# Minibinder edits against a Xanthomonas winged helix-turn-helix domain-containing protein

Target sequence: MLLYESLATQLRQQIEGGTLRAGERLPSIRQLAANHGISTATAVQACLQLEREGRVQARPRSGYFVRTTASALPVATPAMRRRKPGMADHPALQRVL

Starting binder, the first template: QNPYEDDPGNPGYVMVEAIEEQMKKKGISPKISRRIVRFFRRMLRSPKLYDEGYRMAKQFFLSLQ

Co-folded model of the target and the binder:
């Protein structure tokens, strides 16, 4: 199991078990990384997996929060059909480079 | 110096840090990496652009995985 999958599984279990309640703020990404001995990127990836599953939501300048509604449906990954090699396929970002 | 970079609860700041880490790991040049980081930080500093900047940064981070 990859490091980010392990963290995502632990957090998912805390959400499903009620240890992290709906509307509650997750520990910061930096705290998660430090507490689990992982990189910031790994901790971000775990939180993004939970966000894709509908379990948490990023709030501007505030952090990641447990959503009040659990996802009932599996969600296909956004990149499943679009394996683009261009690093970023956002026109505004391409202009910066 | 960027107040949003120092906020440990700010998902945008942490996302840009994660992007920078992944670009370094993939061997992307420091000059290109700084331009990309600067671009996202500018969007995230603007209240009008924060949500769009966060969404773009998330998609870019995932493209690096």
């Amino acid at each position: 199991m990859l490091l980010y999958e392990s963290l995502a599984t632990q957090l998912r279990q805390q959400i499903e078990g009620g240890t992290l309640r709906a509307g509650e703020r997750l520990p910061s990404i930096r705290q998660l990384a430090a507490n689990h001995g992982i990189s910031t990127a790994t901790a971000v990836q775990a939180c993004l997996q939970l966000e894709r599953e509908g379990r948490v939501q990023a709030r501007p300048r505030s952090g990641y929060f447990v959503r009040t509604t659990a996802s009932a449906l599996p969600v296909a990954t956004p990149a499943m059909r679009r394996r683009k090699p261009g690093m970023a396929d956002h026109p505004a970002l391409q202009r910066v480079l | 110096q960027n107040p949003y970079e120092d906020d440990p609860g700010n998902p945008g700041y942490v996302m840009v840090e994660a992007i920078e880490e992944q670009m370094k790991k993939k061997g992307i040049s420091p000059k290109i990496s700084r331009r990309i980081v600067r671009f996202f930080r500018r969007m995230l500093r603007s209240p009008k652009l924060y949500d769009e900047g966060y969404r773009m940064a998330k998609q870019f981070f995932l493209s690096l995985q």

All structures and effects described here are model predictions, plausible but untested by experiment.

## E21R

E21R is predicted to be damaging, so the template stays. In binder helix 1, E21 hydrogen bonds to the backbone of target A41, whereas arginine finds no lasting partner. A carboxylate can accept a bond from a backbone amide and arginine cannot, which may explain the loss.

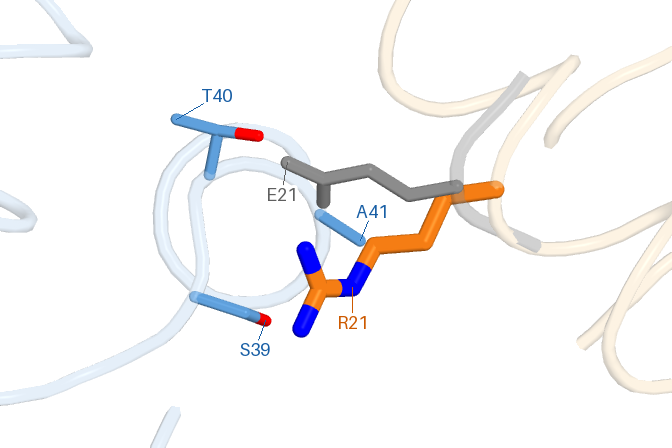
E21R near target S39, T40 and A41, with the old side chain gray, the new one orange and target residues blue. Throughout, dashed lines are the polar contacts of just the one model drawn; the description keeps to bonds found in a majority of the models.

## Y13T

Y13T is predicted to be tolerated, without displacing the template. The helix 1 tyrosine has no stable contact with the target, and threonine only grazes target R30.

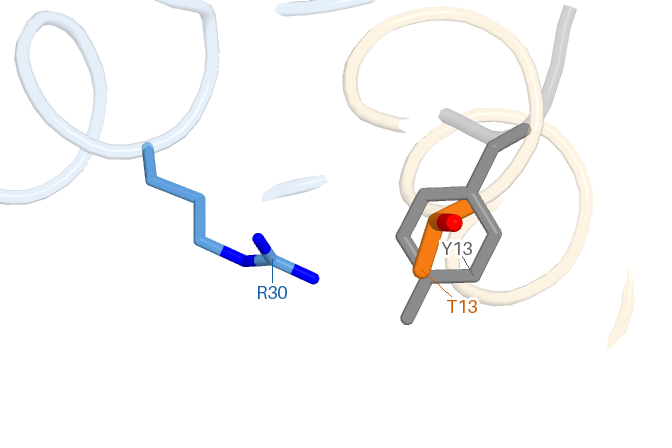
Y13T beside target R30.

## Y13D

Y13D leaves predicted affinity about level and is not kept. Although target R30 is nearby, aspartate forms no salt bridge and engages the target no more than tyrosine does.

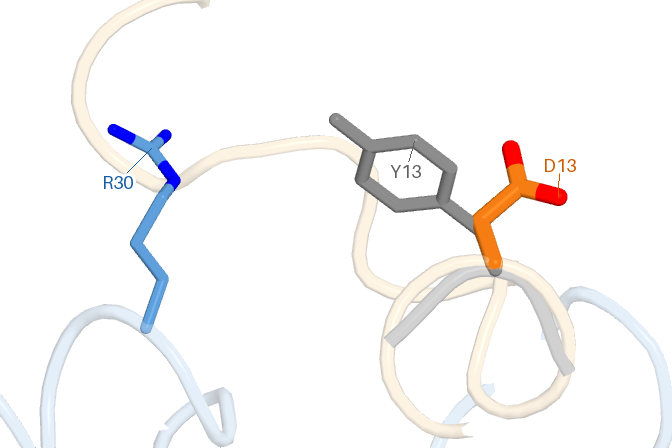
Y13D beside target R30.

## P47R

P47R is predicted to be tolerated, and the template stands. The helix 3 proline makes no consistent target contact. Arginine brings a positive charge close to target R61, but any repulsion appears to cost little.

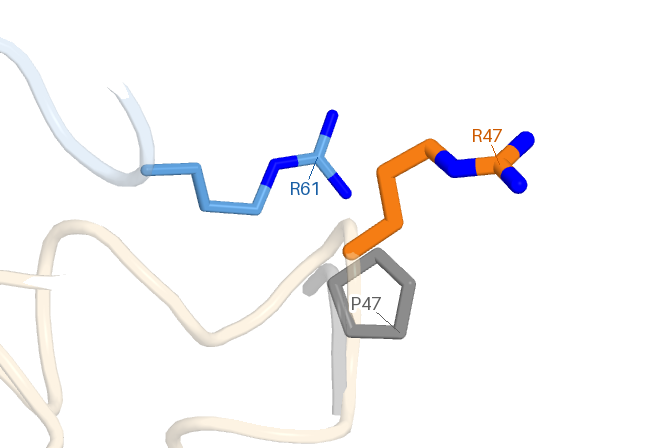
P47R beside target R61.

## Y4H

With Y4H, predicted affinity hardly moves, and the edit is set aside. In the binder's N-terminal loop, Y4 lies against target R61 and hydrogen bonds to it. Histidine loses both interactions, suggesting that they contribute little.

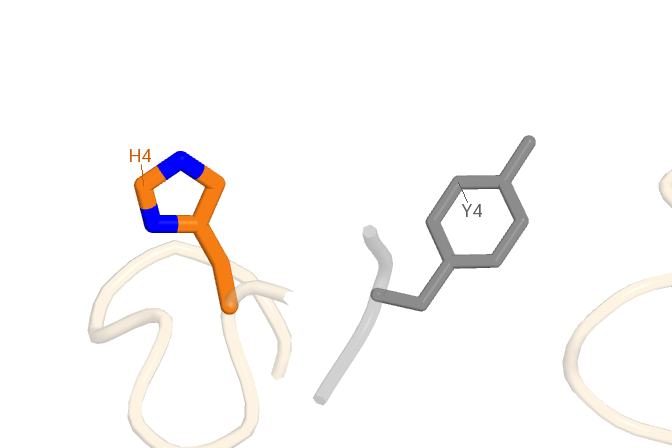
Y4H, with the old binder overlaid on the new pose and no target residue near enough to draw.

## Y4M

Y4M is also predicted to be tolerated and is not adopted. Methionine retains the packing against target R61 but gives up the hydrogen bond, which again seems dispensable.

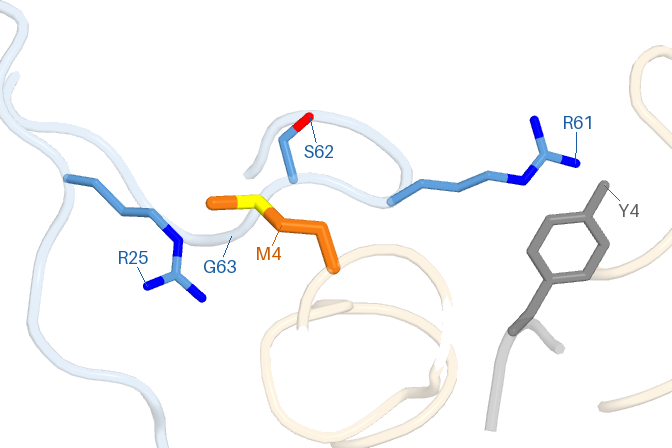
Y4M near target R25, R61, S62 and G63, with the old binder overlaid on the new pose.

## E17H + K58Q

Predicted affinity decreases sharply with E17H + K58Q, and the variant is rejected. In helix 1, E17 forms a salt bridge with target R30 and rests on target T40; histidine only brushes T40. In helix 3, glutamine preserves the contact of K58 with target L48 but turns its salt bridge with target E51 into a hydrogen bond. Lost charge pairing is a plausible cause, though the edits cannot be separated.

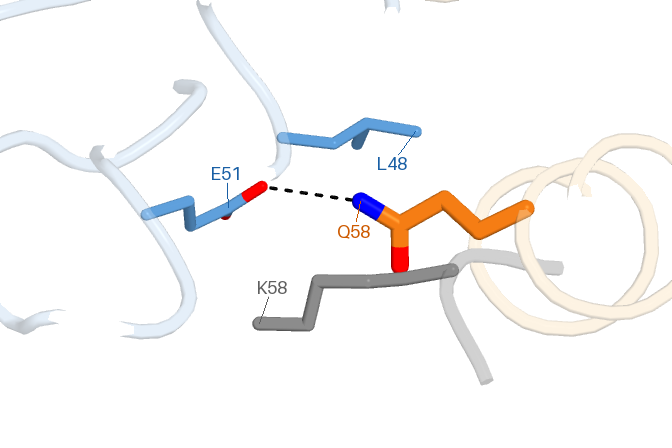
K58Q beside target L48 and E51.

## Y13A

Y13A is predicted to be neutral, leaving the template unchanged. Neither residue holds a target contact. Together with the threonine and aspartate variants, this suggests that binder position 13 needs no particular side chain.

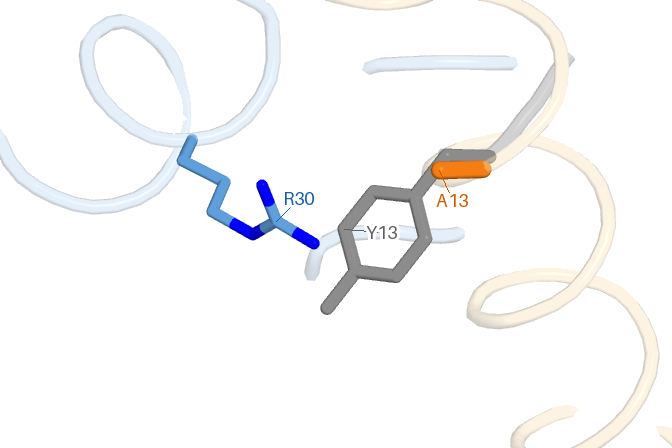
Y13A beside target R30.

## Q59I

Q59I has little effect on predicted affinity and is not retained. The helix 3 glutamine makes only marginal contact with target H90, so little seems to be sacrificed when isoleucine loses it.

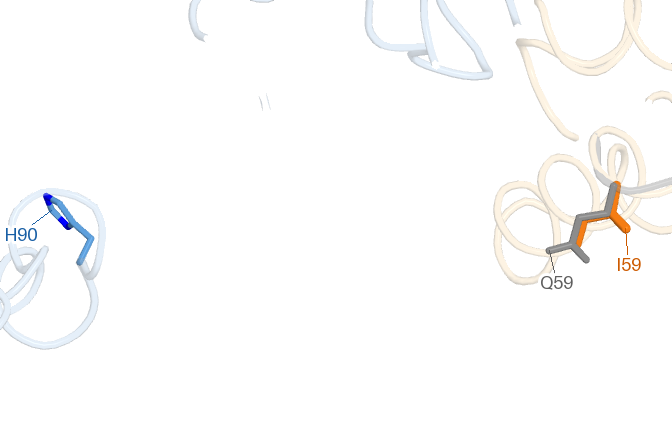
Q59I beside target H90.

## F61I

F61I is predicted to be severely damaging and is discarded. From helix 3, F61 lies across target A41, V44, Q45 and L48, a largely nonpolar helical face. Isoleucine only skims V44 and L48, and binder Q22 loses contact with target A41. The shorter, branched side chain probably cannot cover the surface that the ring does.

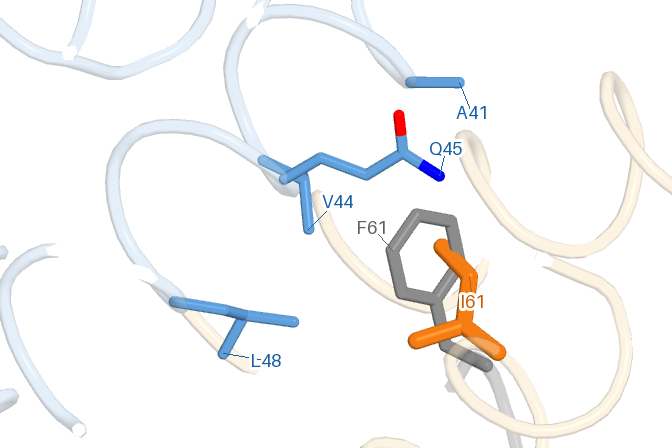
F61I against target A41, V44, Q45 and L48.

## P8E + V14A

P8E + V14A is predicted to be advantageous and becomes the template. Loop residue P8 only grazes target S28 and R30, while glutamate settles against R30, where its charge is complementary. In helix 1, alanine keeps the contact of V14 with target I29, and binder A18 gains one with target T40. The smaller residue may let the helix sit closer, but neither edit is tested alone.

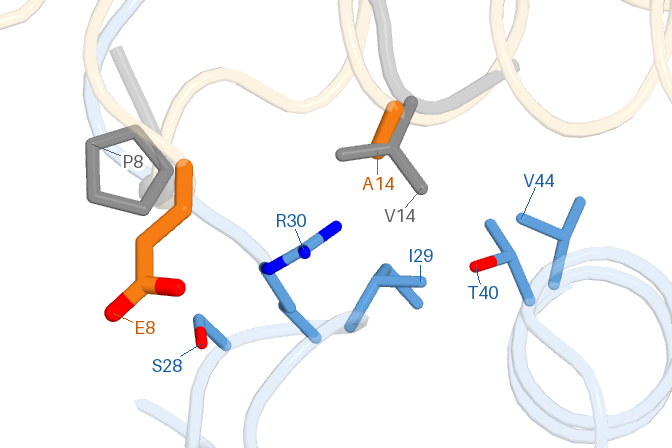
P8E and V14A near target S28, I29, R30, T40 and V44.

## N10E + Y50V

N10E + Y50V is predicted to be tolerated but is not carried forward. The pose shifts, and loop position 10 trades packing against target R61 for main-chain hydrogen bonds with target R61, S62 and G63. In helix 3, valine still touches target P60 and R61 but lacks the tyrosine's bond to the R61 backbone. Binder G12 gains a backbone bond to target P60 as binder G9 loses its own to target G63, so gains and losses may cancel.

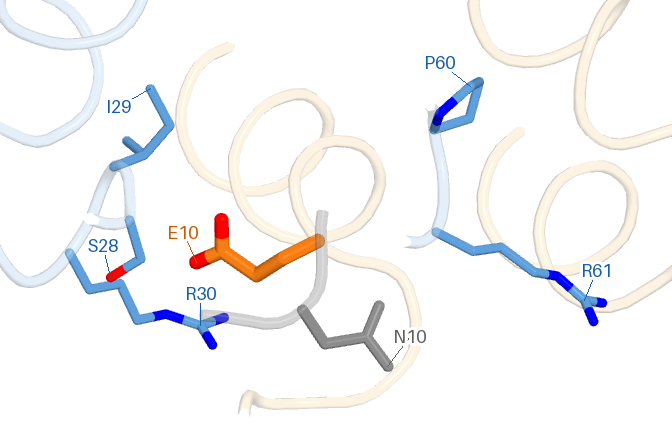
N10E near target S28, I29, R30, P60 and R61.

## I36F

Predicted affinity is essentially unchanged by I36F, so the template remains. The helix 2 isoleucine contacts target V96, and phenylalanine also reaches target L97. This nonpolar patch seems to accept extra bulk without rewarding it.

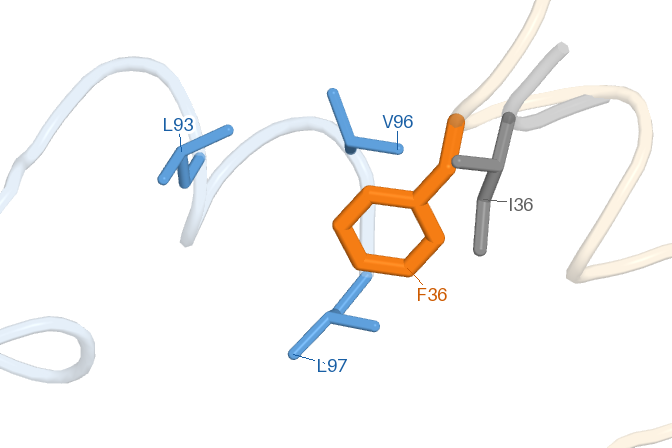
I36F beside target L93, V96 and L97.

## P11Q + F61W

P11Q + F61W causes a large decrease in predicted affinity and is dropped. P11, in helix 1, nestles against target A58, R61, G63 and Y64; glutamine keeps only G63 and Y64. Tryptophan touches the same residues as binder F61, yet binder N10, M15 and Q22 lose contacts with target R61, L48 and A41, respectively. Losing the compact proline, crowding by the larger ring, or both could be responsible.

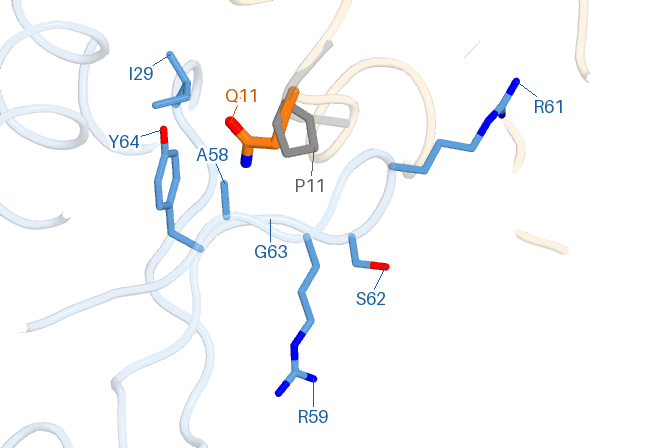
P11Q near target I29, A58, R59, R61, G63 and Y64.

## E17K + R55Y

E17K + R55Y is predicted to be tolerated overall and is not adopted. Lysine gives up the salt bridge of E17 with target R30 and leans on target T40. In helix 3, tyrosine replaces an unengaged arginine, resting on target M80 and hydrogen bonding to its backbone. Either this offsets the loss, or the salt bridge matters little in this template.

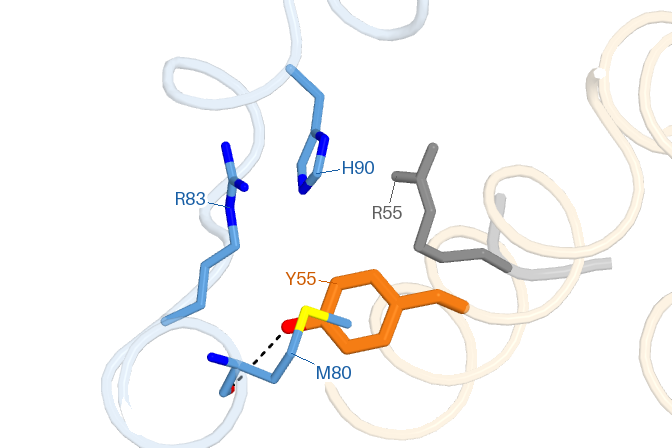
R55Y near target M80, R83 and H90.

## N10D

Predicted affinity increases with N10D, and this variant is the new template. Aspartate keeps the asparagine's packing against target R61 and adds a hydrogen bond to its backbone. That bond, and a negative charge near the arginine, may outweigh the loss of a hydrogen bond between binder E21 and target S39.

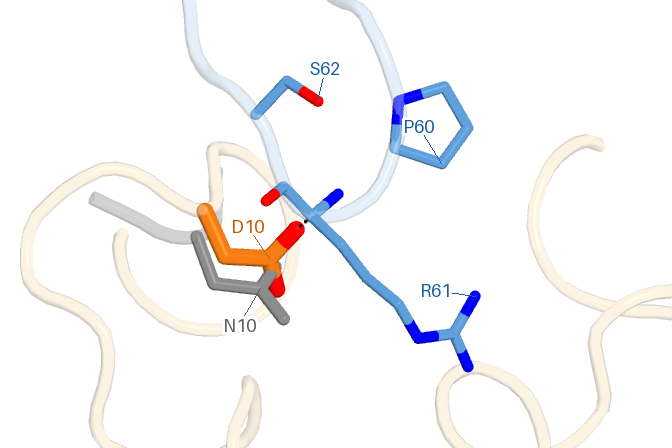
N10D near target P60, R61 and S62.

## Q65E

Q65E is predicted to be strongly damaging, so the template keeps glutamine. The binder's C-terminal Q65 lies against target Q45, and glutamate hydrogen bonds to it instead. These contacts do not explain the drop, although the added charge may be unfavorable here.

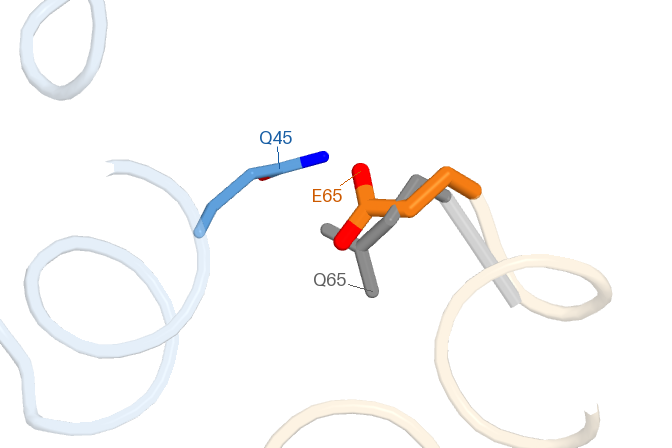
Q65E beside target Q45.

## G9Y

G9Y is predicted to be advantageous and joins the template. Tyrosine preserves the loop glycine's main-chain hydrogen bond with target G63 and lays its side chain against target R25, P27 and S28. Binder N2 gains a hydrogen bond to target S62, and binder Y4 engages target R25 and F65, while binder Y54 loses a bond to target E51. The ring probably helps by covering surface that glycine cannot reach.

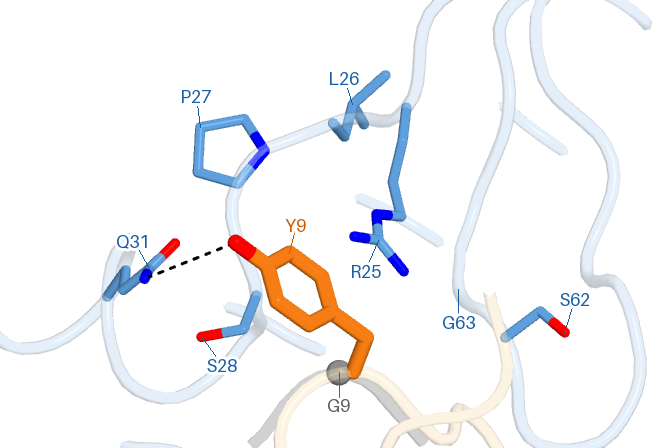
G9Y near target R25, P27, S28, S62 and G63.

## Q65V

Q65V leaves predicted affinity much the same and is not kept. Valine sits against target Q45 as glutamine does. A polar group therefore seems unnecessary, consistent with charge being the problem in Q65E.

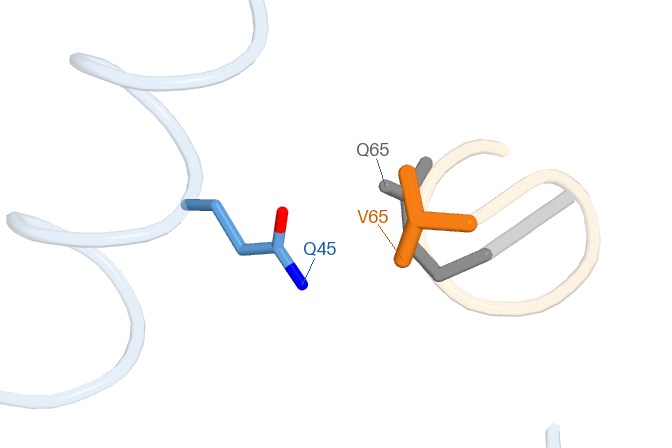
Q65V beside target Q45.

## The final design

The best design overall carries P8E + G9Y + N10D + V14A. Its predicted affinity is far higher than that of the starting binder, and its interface is modelled with confidence.

Final sequence: QNPYEDDEYDPGYAMVEAIEEQMKKKGISPKISRRIVRFFRRMLRSPKLYDEGYRMAKQFFLSLQ

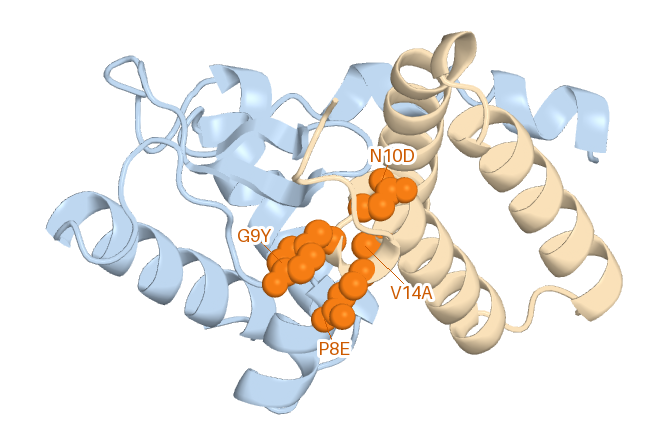
The final complex, with the target pale blue, the binder pale orange and side chains that differ from the start shown as orange spheres.

## What the predictions favor

The predictions favor a binder loop fitted to the target surface around R25 to R30 and R61 to G63. This means an aromatic residue at binder position 9, with its backbone bonded to target G63, and aspartate at 10 against target R61. Glutamate at 8, which forms a salt bridge with target R30 in the final model, and alanine at 14, against target I29, are supported only as a pair.

On the target helix spanning A41 to E51, the models favor phenylalanine at binder position 61, flanked by the nonpolar contacts of binder M15, A18 and L62. Glutamate at 21 suits the target backbone near A41. Binder P11 against target Y64 and binder K58 against target E51 are prudent to keep, although each is changed only alongside another edit. Binder I36, F39 and F60 cover the nonpolar patch around target L93 and V96.

Binder positions 4, 13, 36, 47 and 59 tolerate the substitutions tried, and 65 accepts valine. The predictions argue against arginine at 21, isoleucine at 61, glutamate at 65, and the combinations E17H + K58Q and P11Q + F61W.